# Fitting a nanobody to a GNAT family N-acetyltransferase

This site on a GNAT family N-acetyltransferase poses a mixed chemical problem: a binder must accommodate positively charged side chains, aromatic rings and exposed backbone all at once. The starting nanobody approaches them mainly through its CDR3 loop. All structures and binding effects here are model predictions, not experimental findings.

Target: MPDRSAVTIRAATRADVPGLSVMLQELVAAGKRTRPADEDFVLATYVAHPDGISCFVAEAGDGQLLGLQALSLAGAVNPYGTPEGWGIIGTHVSPDAARRGVGKGLFAATRAAAQAAGLPAIEAYIGAANAEGLGYYDAMGFRTWRTPEGVVCKRHDLPA

Starting nanobody: QVQLVESGGGSVQAGGSLRLSCAASGYTDSIYVMGWFRQAPGKEREGVAALNRDGSRTYYADSVKGRFTVSLDNAKNTVYLQMNSLKPEDTALYYCAADIPDDTSYSGAGGFAYWGQGTQVTVSA

The two are predicted to dock like this:
């Protein structure tokens, strides 16, 4: 089927935590995720992150959660080495939704939130072997600017 | 999967020193960075210091530079925070944090994946 099903991009709420956990556990079962996927982790890391700027979800017409994209504010101490004051972006898409183009809609919303927050740039910290992630951020207009061992970091600058 | 246990907190007069420790256990081989955060009552949690396991990066909050030193004993999977010239403003609950790579998503966000329960540091005037 062509990817024409109704997909809604909207801000996550606490009510989304169980559905997001299910989606992330599907990635664990597919061998695509090693980080925690339980509801407490989802709440603390994506939906109610203390430094969170936004968390958008992609929702199918039947209510299935197809993806999430989280943006947080980089502090001076962060695990990625992202410059303080930039945004740190993370994107997780259901295996069932990989061909449905939800990532473009997610980034349109996230970019708008980053602009509204006055961020100078957004960084994606991507495993060097992660061809899917590298391709996605290239398509969203990110460019490589540093390559720590085993990692490619891509940036998206925002107008002042 | 990864457990972090802090120790070494306590009470000290201003100008004094304390050394915090945080031992990591469980699935520790993938940990690439460890660090320290603190939260004072009524304030947001803030990063204090962190370092990469391979020694490539070390970070300090401006408020602690020159006074605090973060270090790591890889053989013991233990990160330390040496806190010198302590001030009442350093009074807080100090948390250890650690992260692992997120190599199975487009990219990871949300900061450190694992956290300890915290150890209290109290600095009296």
């Amino acid at each position: 089927m062509p990817d024409r099903s109704a997909v809604t991009i909207r801000a996550a709420t606490r009510a989304d935590v169980p559905g997001l956990s299910v989606m992330l556990q599907e990635l664990v079962a597919a061998g695509k995720r090693t980080r925690p996927a339980d509801e407490d982790f989802v709440l603390a890391t994506y939906v109610a992150h203390p430094d969170g700027i936004s968390c958008f979800v992609a929702e199918a017409g039947d209510g299935q959660l197809l993806g999430l994209q989280a943006l947080s504010l980089a502090g001076a101490v962060n695990p990625y080495g992202t410059p303080e004051g930039w945004g740190i972006i993370g994107t997780h898409v259901s295996p069932d939704a990989a061909r449905r183009g939800v990532g473009k809609g997610l980034f349109a919303a996230t970019r708008a939130a980053a602009q509204a927050a006055g961020l100078p740039a957004i960084e994606a910290y991507i495993g060097a072997a992660n061809a899917e992630g590298l391709g996605y951020y290239d398509a969203m207009g990110f460019r490589t600017w540093r390559t720590p061992e085993g990692v490619v970091c891509k940036r998206h600058d925002l107008p002042a | 999967q990864v457990q972090l246990v802090e120790s070494g907190g306590g009470s000290v007069q201003a100008g004094g020193s304390l050394r915090l420790s945080c031992a990591a256990s469980g699935y520790t081989d993938s940990i690439y960075v460890m660090g320290w955060f603190r939260q004072a009552p009524g304030k947001e949690r803030e990063g204090v210091a962190a370092l990469n396991r391979d020694g490539s990066r070390t970070y300090y909050a401006d408020s602690v530079k020159g006074r605090f030193t973060v270090s790591l004993d890889n053989a013991k999977n233990t990160v330390y925070l040496q806190m010198n010239s302590l001030k009442p403003e350093d009074t807080a609950l100090y948390y250890c944090a650690a992260d692992i790579p997120d190599d199975t998503s487009y990219s990871g966000a949300g900061g450190f994946a694992y956290w300890g329960q915290g150890t209290q540091v109290t600095v009296s005037a």

Numbering is sequential along each chain, with no antibody scheme. Every mutation is made in the nanobody and compared with the baseline, the best design so far.

## A113E

A113, in CDR3, rests against target F41. Is A113E deleterious to binding?

Prediction: Yes, severely. The mutant cannot be placed reliably on the target. A long, charged side chain probably suits this aromatic contact poorly.

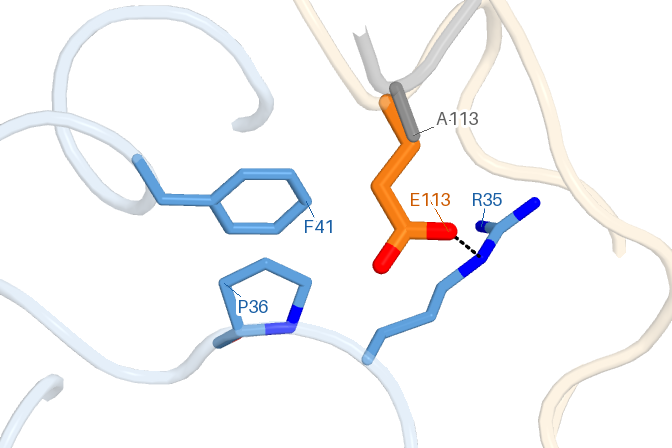
A113E near target R35, P36 and F41, with the old side chain gray, the new one orange and target residues blue. Dashes in these pictures mark polar contacts in a single prediction; only those that persist from model to model count as bonds in the text.

## D99L

D99, in CDR3, forms a salt bridge with target R35 and touches P79. Is the effect of D99L on affinity positive, negative or null?

Prediction: Strongly negative. No dependable binding arrangement emerges, plausibly because leucine cannot pair with the arginine's charge.

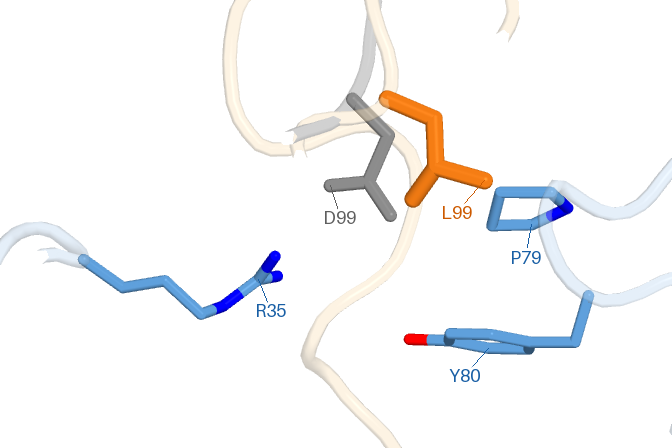
D99L, laid onto the earlier design's pose, near target R35, P79 and Y80.

## A113G

A113G removes the methyl group that meets target F41. Does it give the target a stronger partner?

Prediction: No, a far weaker one, with an uncertain position. Since glutamate also fares badly, this spot seems to need a small nonpolar side chain.

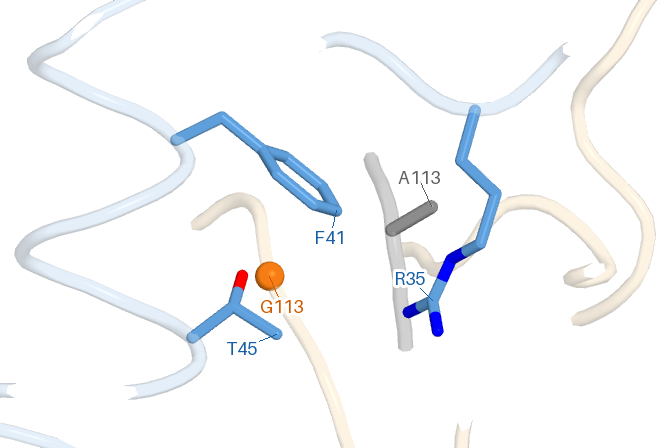
A113G near target R35, F41 and T45.

## V33M

V33, in CDR1, lies against target P79. Does V33M make a better binder?

Prediction: No, a much worse one, without a trustworthy docking position. Methionine is also hydrophobic, so its length or flexibility may be the problem.

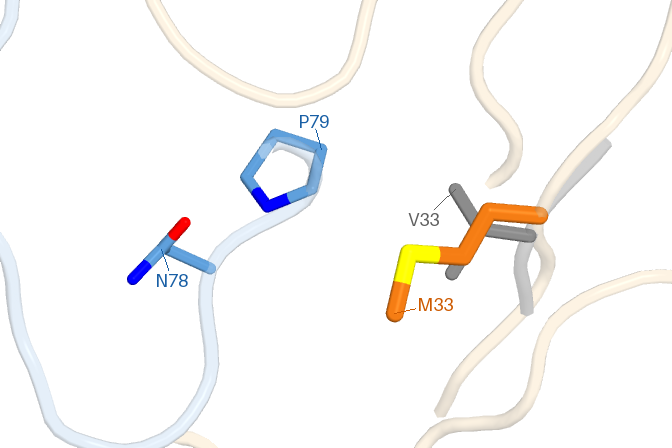
V33M near target N78 and P79.

## D99V

D99V puts a compact, branched side chain where aspartate meets target R35 and P79. Is it deleterious to binding?

Prediction: Yes, greatly. The complex is again unresolved. A smaller hydrophobic residue apparently cannot replace the salt bridge either.

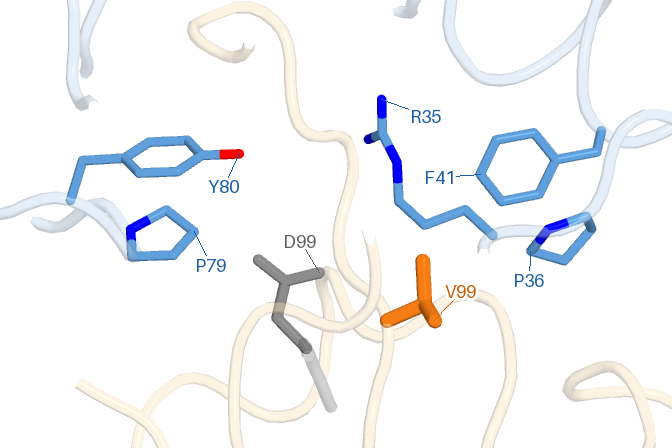
D99V near target R35, P36, F41, P79 and Y80.

## Y32R

Y32, in CDR1, leans on target P79 and hydrogen-bonds to its backbone. Does Y32R raise affinity, lower it or leave it unchanged?

Prediction: It lowers it sharply. Arginine only grazes P79, and the nanobody's F37 and I100 lose their respective contacts with target V77 and R35. An aromatic ring probably fits the proline better.

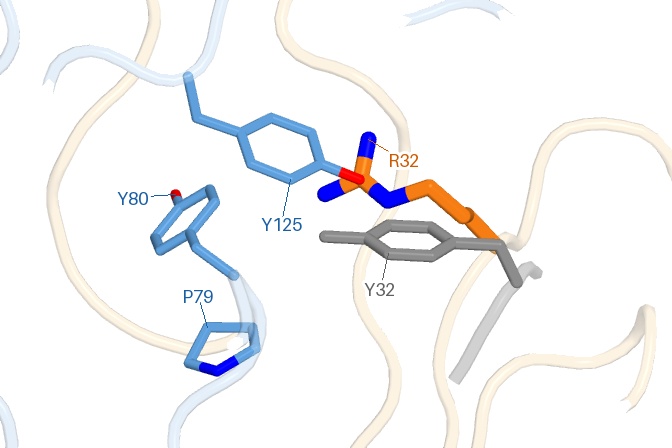
Y32R near target P79, Y80 and Y125.

## G110L

G110, in CDR3, makes a backbone hydrogen bond to target H49. Could you check whether G110L gives a stronger partner?

Prediction: No, a weaker one. Leucine reaches target Y46, A70, S72, I88 and I89, but the H49 bond disappears. The added packing may not repay disturbing a loop shape that glycine allows.

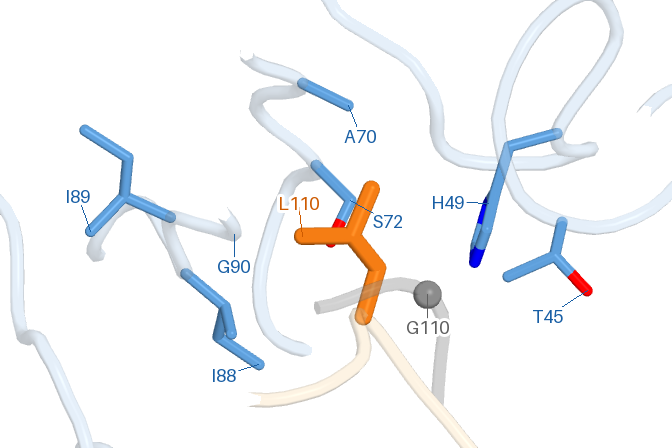
G110L near target H49, A70, S72, I88 and I89.

## G108E

G108, in CDR3, only brushes target Y80, I89, G90 and Y125. Does G108E improve the binder?

Prediction: Yes, and the mutant becomes the baseline. Glutamate forms a salt bridge with target R35 and hydrogen bonds to Y46 and H92, while the nanobody's A109 gains a backbone bond to target S72. The side chain seems to exploit unused space.

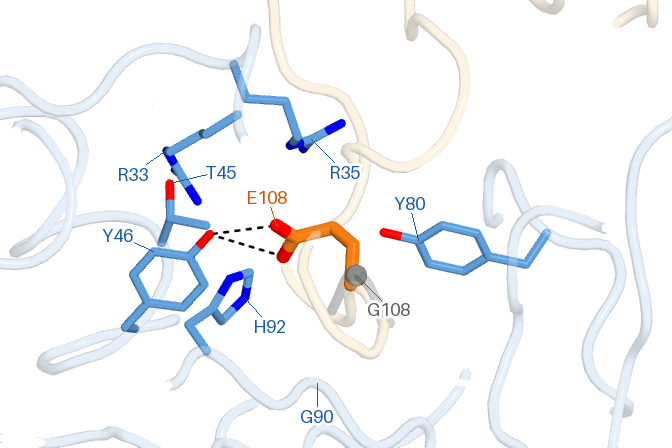
G108E near target R35, Y46, Y80 and H92.

## S107Y

S107, in CDR3, hydrogen-bonds to target Y137 and the backbones of I89 and T91. Is S107Y deleterious to binding?

Prediction: Yes, very. Tyrosine makes only glancing contacts, and the nanobody's Y106 loses its backbone pairing with target T91. The ring is probably too bulky for this close approach.

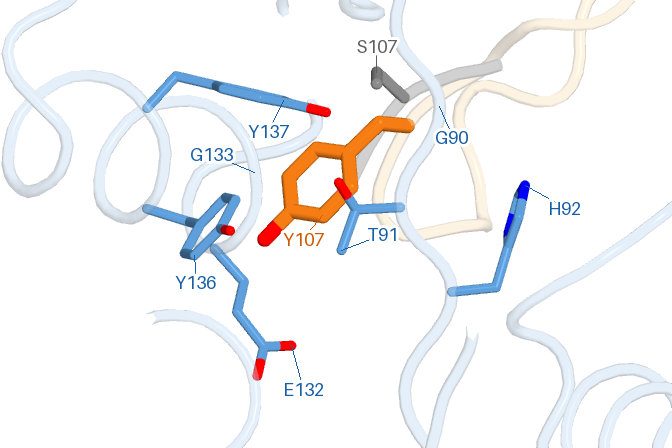
S107Y near target G90, T91, H92 and Y137.

## Y114L

Y114, at the end of CDR3, sits against target P36. Is the effect of Y114L positive, negative or null?

Prediction: Strongly negative. Leucine keeps no lasting contact with the target, and new contacts elsewhere in the loop do not compensate. The proline likely favors a broad aromatic face.

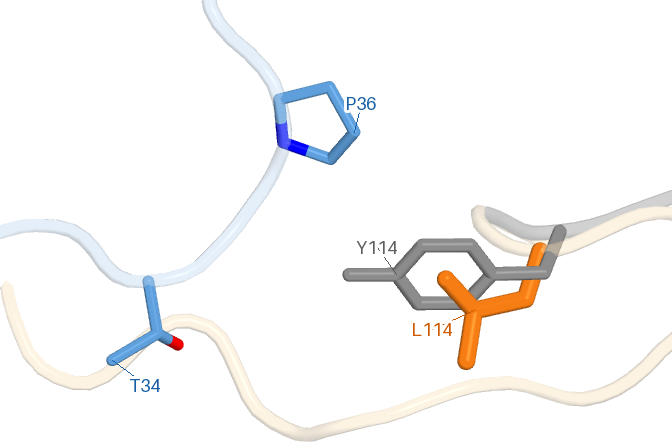
Y114L near target T34 and P36.

## E108R

E108 pairs with target R35 and hydrogen-bonds to Y46 and H92. Does reversing its charge with E108R give a stronger partner?

Prediction: Yes, and this mutant is the new baseline. Arginine gives up those interactions to lie against target Y125, pairing backbone to backbone with it. The nanobody's Y106 and S107 gain contacts with target Y137 and A124 respectively, although S107 loses its backbone pairing with T91. Since both charges help here, reach and fit probably matter more than sign.

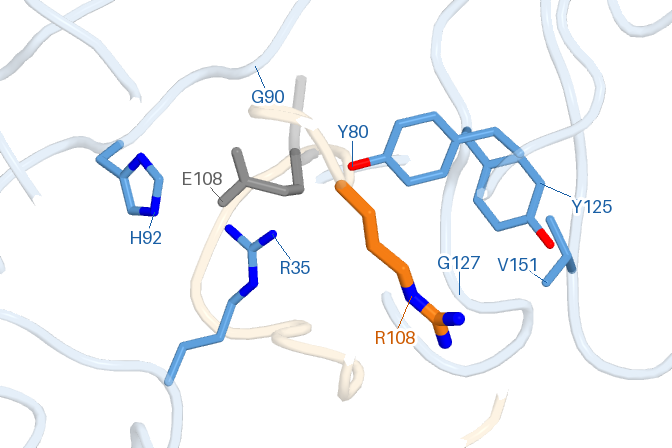
E108R near target R35, Y80, H92 and Y125.

## D99E

In this baseline, D99 retains its salt bridge with target R35. Does lengthening it with D99E make a better binder?

Prediction: No, a far worse one. Glutamate keeps the bridge and adds contacts with target P79 and Y80, but the nanobody's I100, D103 and T104 each lose an interaction. The extra length may displace the loop, suggesting that both charge and size matter here.

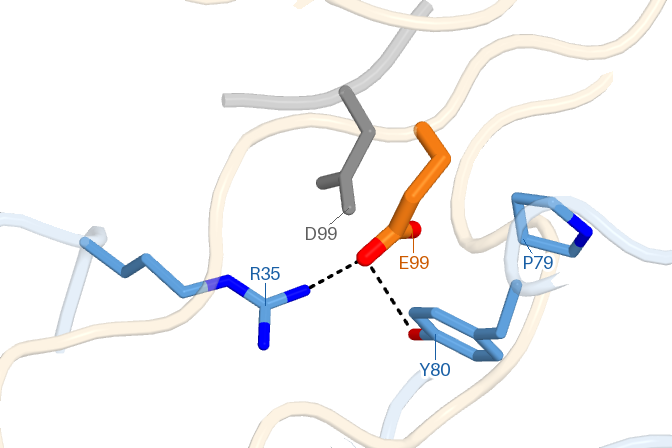
D99E near target R35, P79 and Y80.

## Y59M

Y59, in CDR2, now only skims target A76, V77 and G81. Is Y59M deleterious to binding?

Prediction: No, it is advantageous and joins R108 in the baseline. Methionine settles against target V77 and N78, and the nanobody's R57 gains contact with target Y80. A flexible chain may follow this loop better than a rigid ring.

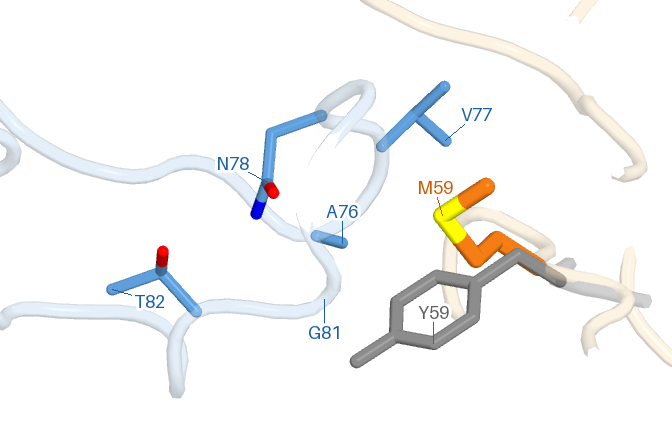
Y59M near target A76, V77, N78 and G81.

## V33Y

V33 still rests on target P79. Is the effect of V33Y on affinity positive, negative or null?

Prediction: Strongly negative. Tyrosine touches P79, but the nanobody's Y32 no longer does, and its R57 loses packing against target Y80 and G81. As with methionine, a larger residue seems to crowd this spot.

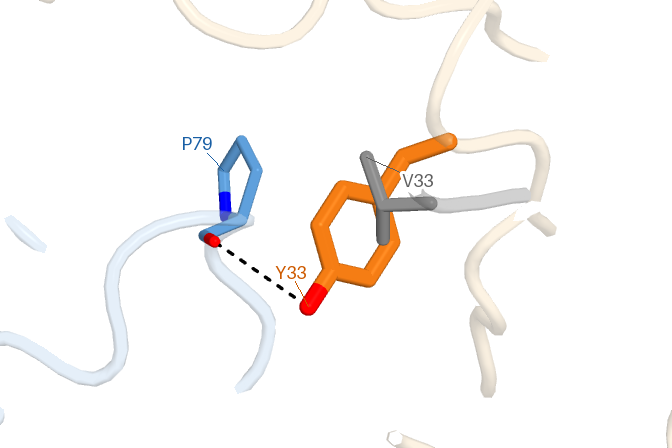
V33Y near target P79.

## S105G

S105, in CDR3, touches target H92 and hydrogen-bonds to the T91 backbone, while its own backbone bonds to target N130. Does S105G give a stronger partner?

Prediction: No, a roughly equivalent one, so the baseline keeps serine. Of those contacts only the N130 bond survives, suggesting that the side chain contributes little overall.

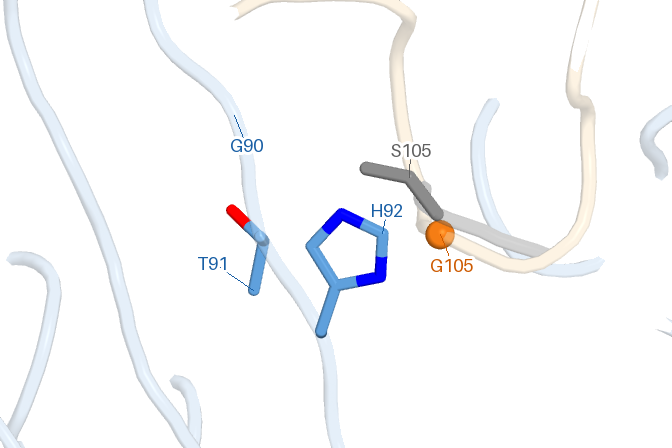
S105G near target G90, T91 and H92.

## R108G

R108 lies against target Y125 and pairs with its backbone. Does restoring glycine with R108G make a better binder?

Prediction: No, a worse one. Glycine hardly reaches Y125, and the nanobody's M59 loses contact with target N78. Although glycine has the same backbone groups, a long side chain probably helps hold them in place.

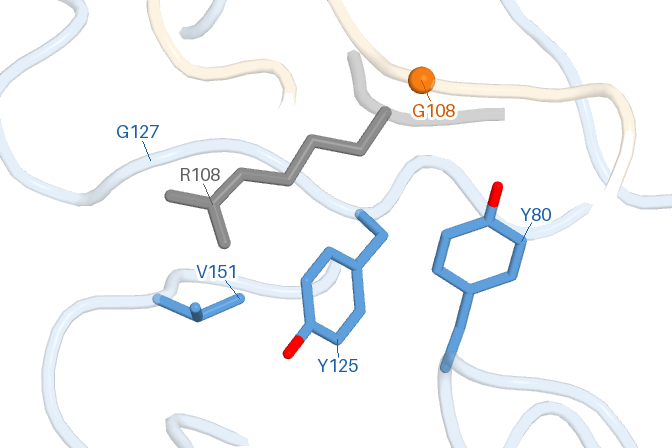
R108G near target Y80, Y125, G127 and V151.

## The resulting design

The best design carries Y59M and G108R, the latter reached through glutamate. It is predicted to bind far better than the starting nanobody, with a confidently modelled interface.

Final nanobody: QVQLVESGGGSVQAGGSLRLSCAASGYTDSIYVMGWFRQAPGKEREGVAALNRDGSRTMYADSVKGRFTVSLDNAKNTVYLQMNSLKPEDTALYYCAADIPDDTSYSRAGGFAYWGQGTQVTVSA

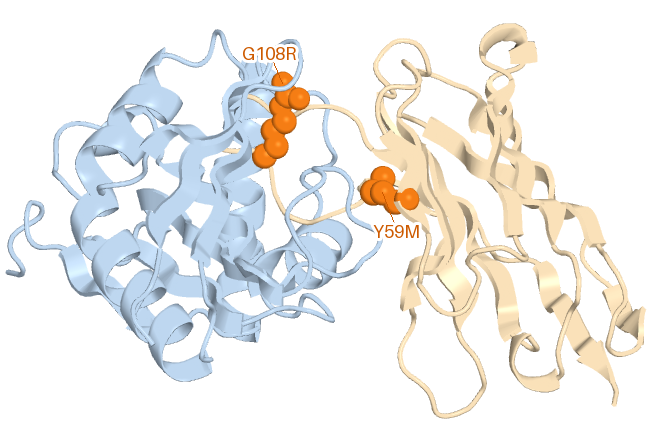
The final complex, with the target pale blue, the nanobody pale orange and side chains that differ from the start as orange spheres.

## What does this target want from a binder?

The predictions favor a closely fitted CDR3: a short acid at 99 for target R35, a small polar residue at 107 beside target Y137, glycine at 110 near target H49, and alanine at 113 against target F41. The nanobody's Y106, never mutated, also makes extensive contact around target T91 and Y136.

They favor aromatic rings at nanobody positions 32 and 114 against target P79 and P36 respectively, with compact valine at 33. Positions that only graze the target offer the gains: arginine at 108 along target Y125, and methionine at 59 against target V77 and N78. Position 105 tolerates glycine.

The modelled outcomes argue against adding bulk at 33, 107, 110 or 113, removing the methyl at 113, replacing the rings at 32 or 114, and neutralizing or lengthening D99. New contacts alone are a poor guide, because they can cost established ones.